Biochemist: The target is a hemerythrin-like domain-containing protein from Oceanospirillales: MTVVSELHQDHVNLSKLLEILEKKVEKLKHDGEPNFSLMADVIGYIANYAEHHHHPREDKMYAFFKGRDAELDKVMADCEVAHQELKGIGGDLLEVIDGILHDAVLPMDEFIARLESFVFNEKAHLDFEEGHIFPKLIAVASDKDWAELAISLPAEADPLFGEKQAEEYKELYKALMQDMNA

The starting minibinder is: SARLRRVFDEYIELLEMYVENLYPNKFLDAILEVLDEVSKSDDPEERELVEEYLAKVAKIVEEYERKLAEAAQ

This is the structural model for those sequences.
Amino acid sequence: MTVVSELHQDHVNLSKLLEILEKKVEKLKHDGEPNFSLMADVIGYIANYAEHHHHPREDKMYAFFKGRDAELDKVMADCEVAHQELKGIGGDLLEVIDGILHDAVLPMDEFIARLESFVFNEKAHLDFEEGHIFPKLIAVASDKDWAELAISLPAEADPLFGEKQAEEYKELYKALMQDMNA
Amino acid sequence: SARLRRVFDEYIELLEMYVENLYPNKFLDAILEVLDEVSKSDDPEERELVEEYLAKVAKIVEEYERKLAEAAQ
């Protein structure tokens, strides 16, 4: 598998989690009572995975392809900036949900708006990369390019959905499976 | 050309990953735009290649729709 294929798989996995959050937003808007502990775990997983695994690998891939096409360079640079903005949005939301879990008083409308913004911005970013970057990277790349990238960016097992699930995520995975089956 | 075939093969590979996971796919829209542009090529080999890959995409979309229908039952 190429690095772009691995990052594309990350987008698939992140999209599953974002869809779950979208459903929880709709439940909140219609006076439902979603599992806030599960939501916090999912938000935390998305934000942490994006910041420490997904975006750094994308930024390295984009740096590798810099200089091949001026239009591609521009959109890759925009995505590197967007990665920092998403880190801020995710961090802010994590503070809000942590407050809710620890009995802080917060207007629910504000939480809903911040969660909607988080989901929207994460999805828009994934959609932008899939629609405007990844197809062009595949078109300009050679097999040698992918082989060189595989050396500098070796494959990493997905800690939640992969064959070697991380111990710290076993309970999250179980809760997700129960929620999806309910 | 051999280069276009390799690019289109990789597009198909990535598209199949989305179908297996039943998610909407901006990648599909993007590769359909590429295929449409190449379909207007003055090179008949490129136009014929596009027809081959449009058939592959059609099969993948059918499988996606089938899986969606099964999940709704």
């Amino acid at each position: 598998m190429t690095v772009v294929s691995e990052l594309h798989q990350d987008h698939v996995n992140l999209s599953k989690l974002l869809e779950i959050l979208e459903k929880k937003v709709e439940k909140l808007k219609h006076d439902g009572e979603p599992n806030f502990s599960l939501m916090a775990d999912v938000i935390g997983y998305i934000a942490n995975y994006a910041e420490h695994h997904h975006h750094p690998r994308e930024d390295k891939m984009y740096a590798f392809f810099k200089g091949r096409d001026a239009e591609l360079d521009k959109v890759m640079a925009d995505c590197e900036v967007a990665h920092q903005e998403l880190k801020g949005i995710g961090g802010d939301l994590l503070e809000v949900i942590d407050g809710i879990l620890h009995d802080a008083v917060l207007p629910m409308d504000e939480f809903i708006a911040r969660l909607e913004s988080f989901v929207f911005n994460e999805k828009a970013h994934l959609d932008f990369e899939e629609g405007h970057i990844f197809p062009k990277l595949i078109a300009v790349a050679s097999d040698k390019d992918w082989a060189e990238l595989a050396i500098s960016l070796p494959a990493e097992a997905d800690p939640l959905f992969g064959e070697k699930q991380a111990e710290e995520y076993k309970e999250l995975y179980k809760a997700l499976m129960q929620d999806m089956n309910a | 050309s051999a280069r276009l075939r390799r690019v289109f093969d990789e597009y198909i590979e990535l598209l199949e990953m989305y179908v297996e996971n039943l998610y909407p796919n901006k990648f599909l829209d993007a590769i359909l735009e590429v295929l449409d542009e190449v379909s207007k090529s003055d090179d008949p080999e490129e136009r014929e290649l596009v027809e081959e890959y449009l058939a592959k995409v059609a099969k993948i979309v059918e499988e996606y729709e089938r899986k969606l229908a099964e999940a709704a039952q």

Structural biologist: All the structures and binding effects we discuss are computed, not measured.

Biochemist: The first design is A30V. In the binder's second helix, Ala30 rests against target Gly131. What happens?

Structural biologist: Predicted binding is weaker, so the start remains our baseline. Valine reaches target Pro135 as well, but binder Lys26 loses target Asp127. The extra bulk may hold this helix away from the surface.

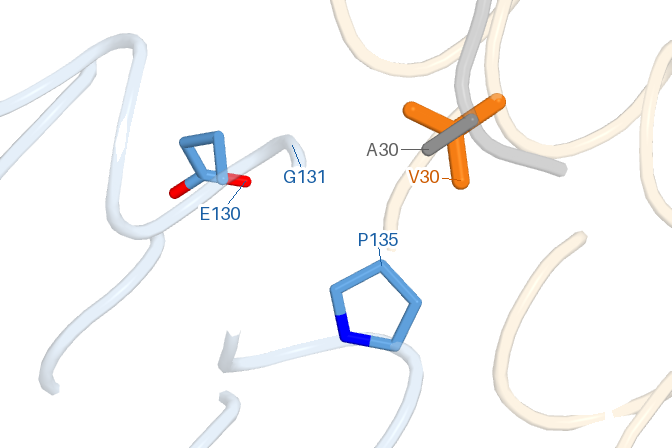
A30V near target Gly131 and Pro135, with the old side chain gray, the new one orange and target residues blue. Only one of the repeated predictions is pictured each time, with dashes for its possible hydrogen bonds; some don't hold up in repeat predictions, and the text doesn't count them.

Biochemist: And L14K? Leu14, in the first helix, lies against target Ser5 and His8, and its backbone hydrogen-bonds to that histidine.

Structural biologist: It is expected to hurt. The binder's placement becomes uncertain, perhaps because a charge is costly to bury where leucine fits.

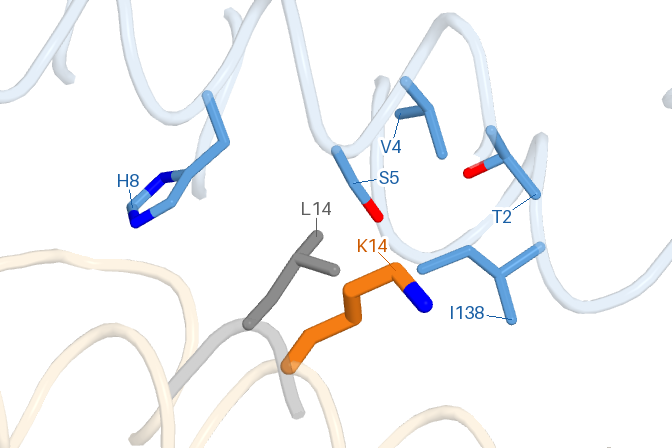
L14K beside target Ser5 and His8.

Biochemist: What about F27R? The second helix's Phe27 touches target His8, Pro135 and Ile138.

Structural biologist: The calculation strongly disfavors it and gives no reliable bound arrangement. Flexible, charged arginine is probably a poor substitute for a ring on this largely nonpolar patch.

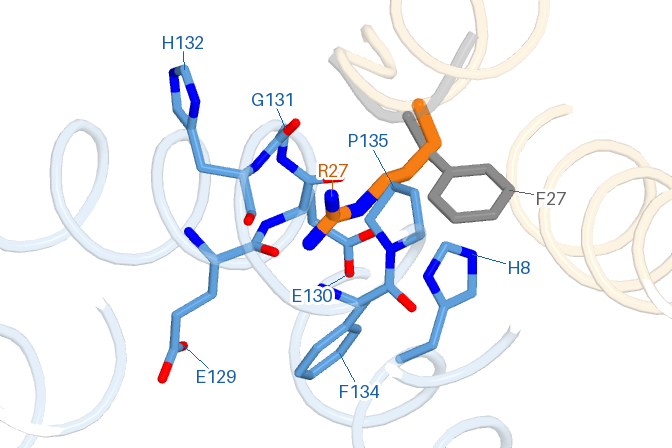
F27R overlaid on the baseline pose, near target His8, Phe134 and Pro135.

Biochemist: Y18F changes the first helix's Tyr18, which contacts target His8 and Val12 and hydrogen-bonds to target Glu130.

Structural biologist: Predicted binding is much weaker, with no dependable pose. Only the hydroxyl is removed, which suggests that this site needs a polar group.

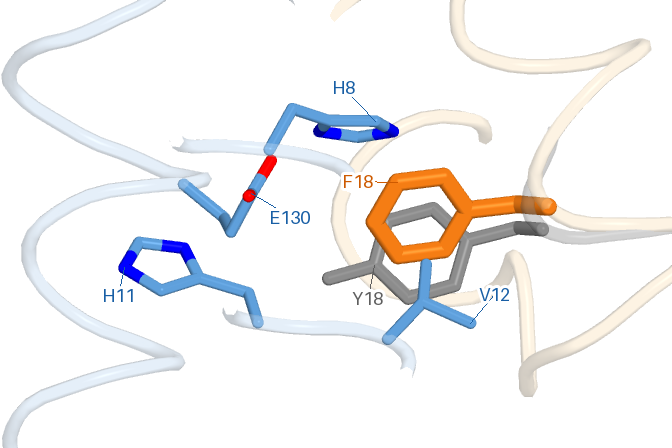
Y18F overlaid on the baseline pose, near target His8, Val12 and Glu130.

Biochemist: How does V7D fare? Val7, in the first helix, sits against target Ile138 and Ala139.

Structural biologist: It is predicted to impair binding. The new contacts are uncertain, but those nonpolar neighbors would likely offer aspartate little in return for shedding water.

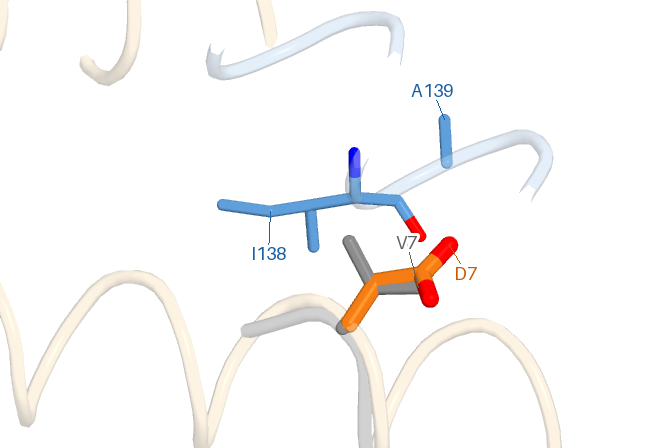
V7D beside target Ile138 and Ala139.

Biochemist: And V7M, replacing the same valine against the same pair?

Structural biologist: Predicted binding is about unchanged, so valine stays. Methionine keeps both contacts, suggesting that nonpolar character matters more here than exact shape.

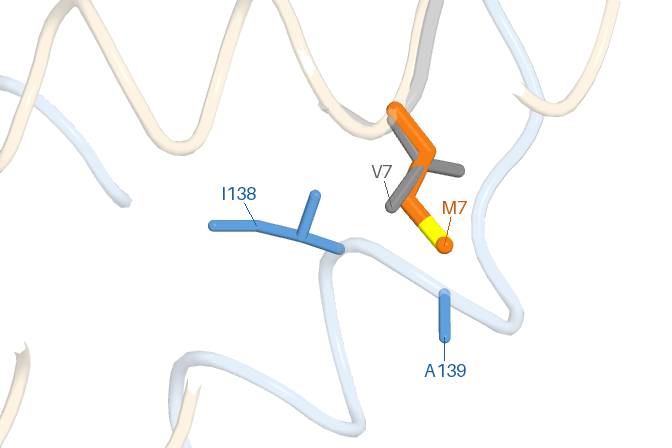
V7M beside target Ile138 and Ala139.

Biochemist: Y18E returns to the tyrosine that touches target His8, Val12 and Glu130. What does glutamate do?

Structural biologist: It is predicted to improve binding greatly, and this becomes the baseline. Glu18 touches target His8, while binder Tyr23 gains target His11 and Val12. A smaller polar residue may let the neighboring loop settle closer. However, Glu18 sits near the like charge of target Glu130, so the contacts don't fully explain the gain.

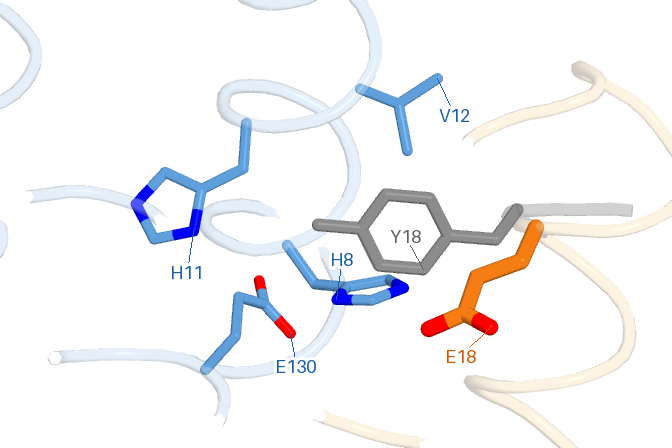
Y18E among target His8, His11, Val12 and Glu130.

Biochemist: Next is A30G. In this baseline, Ala30 meets target Gly131 and Pro135.

Structural biologist: The calculation favors it, and we carry it forward. Glycine only grazes those residues, while binder Asn25 gains target Glu130 and binder Phe27 gains target His8. Glycine usually costs helix stability, but here it may allow a closer approach, consistent with the valine result.

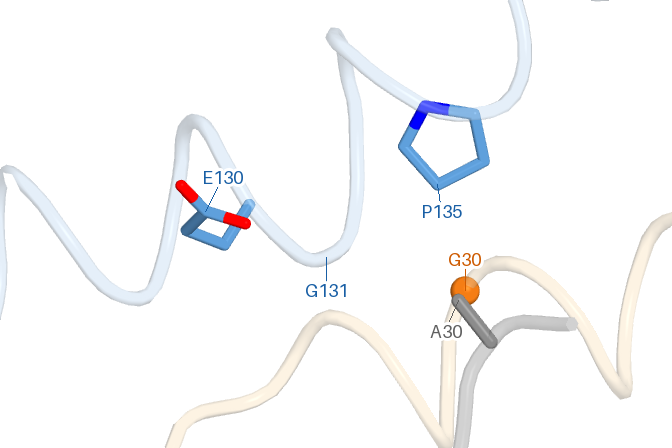
A30G near target Glu130, Gly131 and Pro135.

Biochemist: What of F27Y? Phe27 now nestles among target His8, Glu130, Phe134, Pro135 and Ile138.

Structural biologist: That is expected to hurt, so phenylalanine stays. Tyrosine hydrogen-bonds to target Glu130 but loses Phe134 and Ile138. The binder gains contacts near the target's N-terminus, yet its Val7 loses target Ala139 and its Tyr11 loses a hydrogen bond to the target's Pro135 backbone. Accommodating the hydroxyl seems to shift the binder.

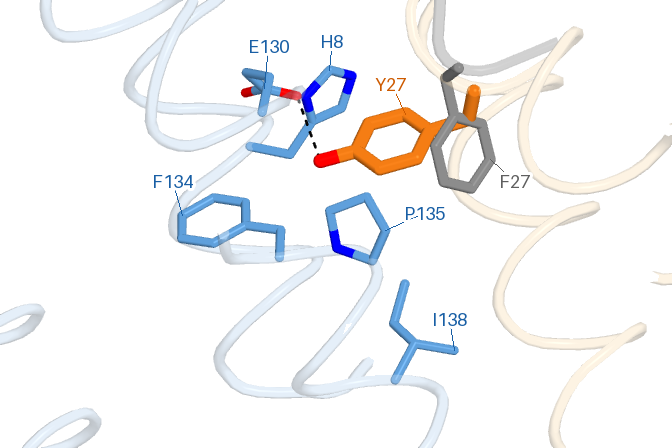
F27Y near target His8, Glu130 and Pro135, with the old binder overlaid on the new pose.

Biochemist: E18L replaces the glutamate lying against target His8, close to target Glu130. What follows?

Structural biologist: Predicted binding is far weaker, and the binder has no clear placement. Leucine removes the like charge but, as with phenylalanine, losing polarity appears to matter more.

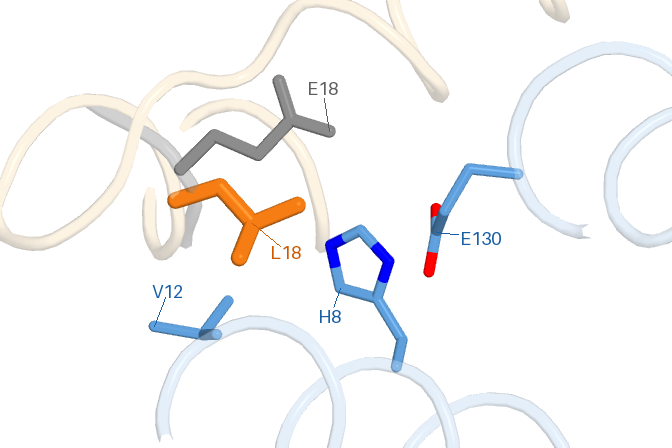
E18L overlaid on the baseline pose, near target His8, Val12 and Glu130.

Biochemist: Y23L is in the binder's loop. Tyr23 touches target His11 and Val12 and hydrogen-bonds to target Ser15.

Structural biologist: It is heavily disfavored by the calculation. No trustworthy pose emerges; leucine may be unable to cover the surface that a flat ring spans.

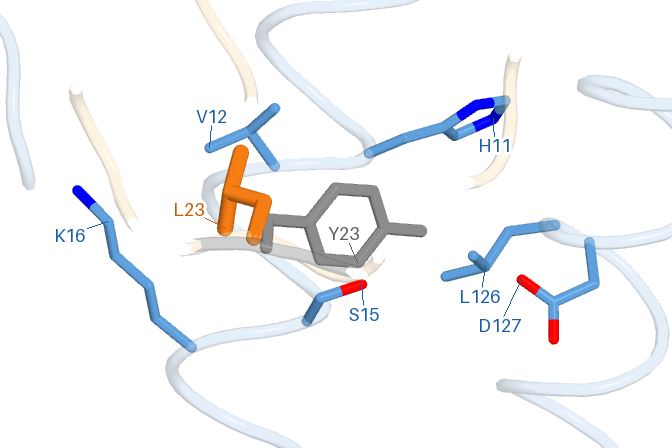
Y23L overlaid on the baseline pose, near target His11, Val12 and Ser15.

Biochemist: And E10N? Glu10, in the first helix, hydrogen-bonds to target Thr2 and leans on target Ile138.

Structural biologist: It is predicted to impair binding severely. The arrangement is uncertain, but asparagine is one carbon shorter and may not reach a hydrogen-bond partner.

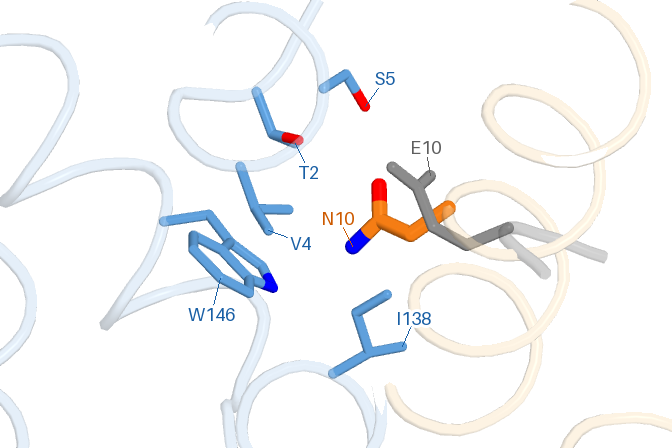
E10N near target Thr2 and Ile138.

Biochemist: P24D changes a loop proline that has no lasting contact with the target. Does it matter?

Structural biologist: Predicted binding is stronger, and Asp24 joins the baseline. It makes no consistent contact either, so the interface doesn't explain this. Altered loop flexibility or charge is a possibility.

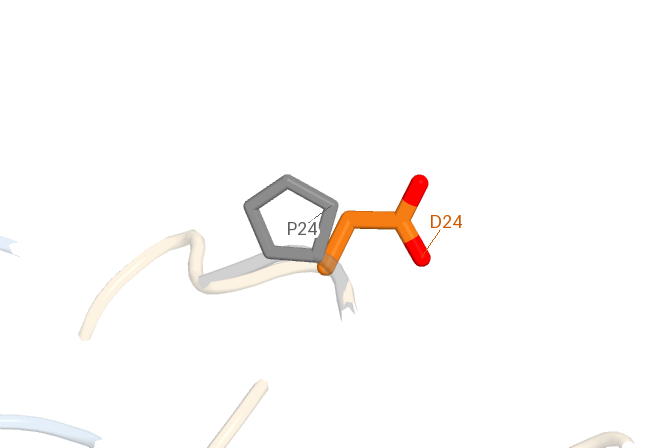
P24D, with no target residue close enough to be drawn.

Biochemist: Next door is N25S, where the loop's Asn25 touches target Glu130.

Structural biologist: It is expected to help, and we keep it. Serine retains that contact, and the backbone of binder Lys26 gains a hydrogen bond to target Asp127, although binder Arg3 loses its bonds to the backbone of target Val140 and Ala141. The smaller side chain may let the start of the second helix draw closer.

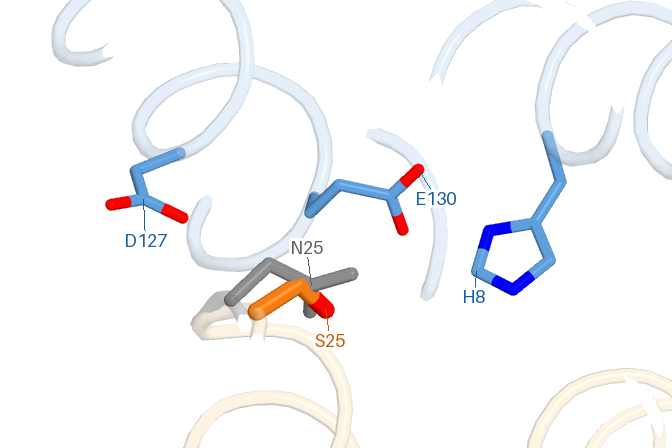
N25S near target His8, Asp127 and Glu130.

Biochemist: What about V34I? Val34, in the second helix, contacts target Pro135.

Structural biologist: The calculation shows little difference, so valine stays. Isoleucine adds target Lys136, while binder Asn21 loses its packing against target Lys16; the changes may offset each other.

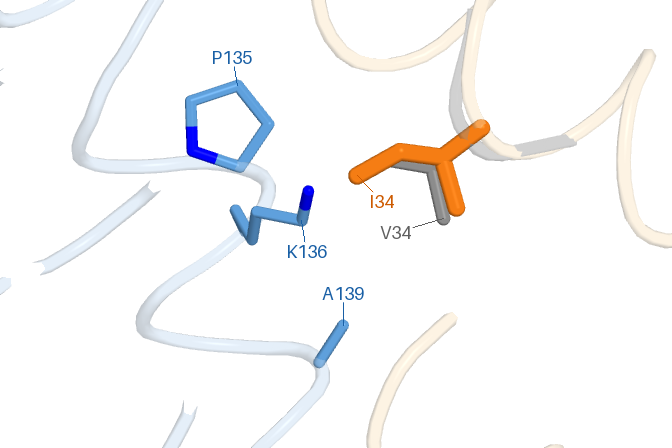
V34I beside target Pro135, Lys136 and Ala139.

Biochemist: And Y23F? Tyr23 currently lies across target His8, His11, Val12 and Ser15.

Structural biologist: Predicted binding is much the same, and the baseline stands. Phenylalanine keeps those contacts and adds target Leu126. Taken with leucine's result, this suggests that the ring matters and the hydroxyl is dispensable.

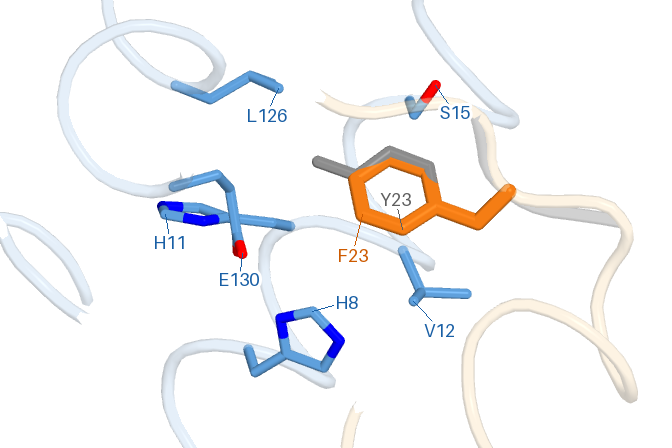
Y23F among target His11, Val12, Ser15 and Leu126.

Biochemist: S25T adds a methyl group to the serine beside target Glu130. How does that go?

Structural biologist: It is disfavored by the calculation, so serine stays. Threonine still touches Glu130, but binder Lys26 loses its backbone bond to target Asp127, and binder Met17 and Tyr23 lose target Val12 and His11, respectively. Branching probably crowds the loop.

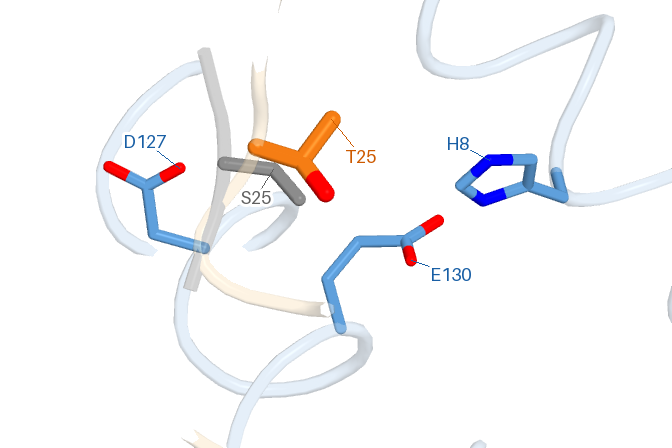
S25T near target His8, Asp127 and Glu130.

Biochemist: What does E10Q do? Glu10 still hydrogen-bonds to target Thr2 and touches target Ile138.

Structural biologist: It is predicted to be roughly neutral, so glutamate stays. Glutamine keeps Ile138 and bonds to target Trp146 instead, while binder Met17 and Asn21 lose packing against target Val12 and Lys16. Given asparagine's result, length seems more important than charge.

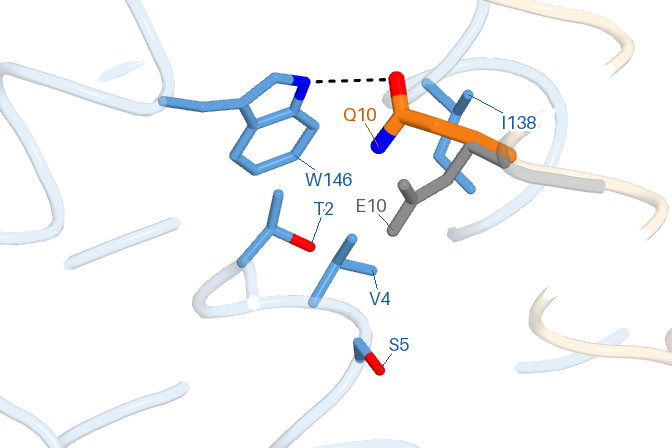
E10Q near target Thr2, Ile138 and Trp146.

Biochemist: Which design is best overall?

Structural biologist: Y18E+P24D+N25S+A30G, whose predicted binding is far stronger than the start's: SARLRRVFDEYIELLEMEVENLYDSKFLDGILEVLDEVSKSDDPEERELVEEYLAKVAKIVEEYERKLAEAAQ

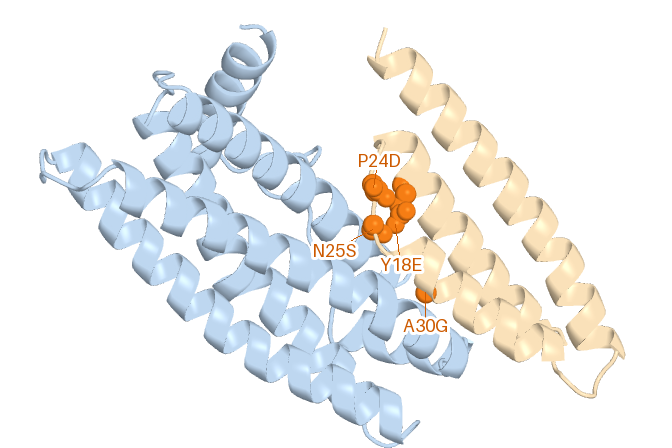
The final complex, with the target pale blue, the binder pale orange and side chains that differ from the start as orange spheres.

Biochemist: So what does this target want from a binder?

Structural biologist: The predictions favor nonpolar packing around target His8, Pro135 and Ile138, supplied by binder Phe27, Leu14 and valine or methionine at position 7. They also favor an aromatic ring at binder position 23, against target His11 and Val12. Position 10 suits a long polar side chain, and position 18 does best with glutamate among the residues tried. Small residues are preferred where the binder passes target Glu130 and Gly131, namely serine at 25 and glycine at 30. Aspartate is favored over proline at 24, even without a steady contact.

The calculations argue against charges like those tried at binder positions 7, 14 and 27, a hydroxyl on Phe27, nonpolar residues at 18, losing the ring at 23, shortening 10, and adding bulk at 25 or 30.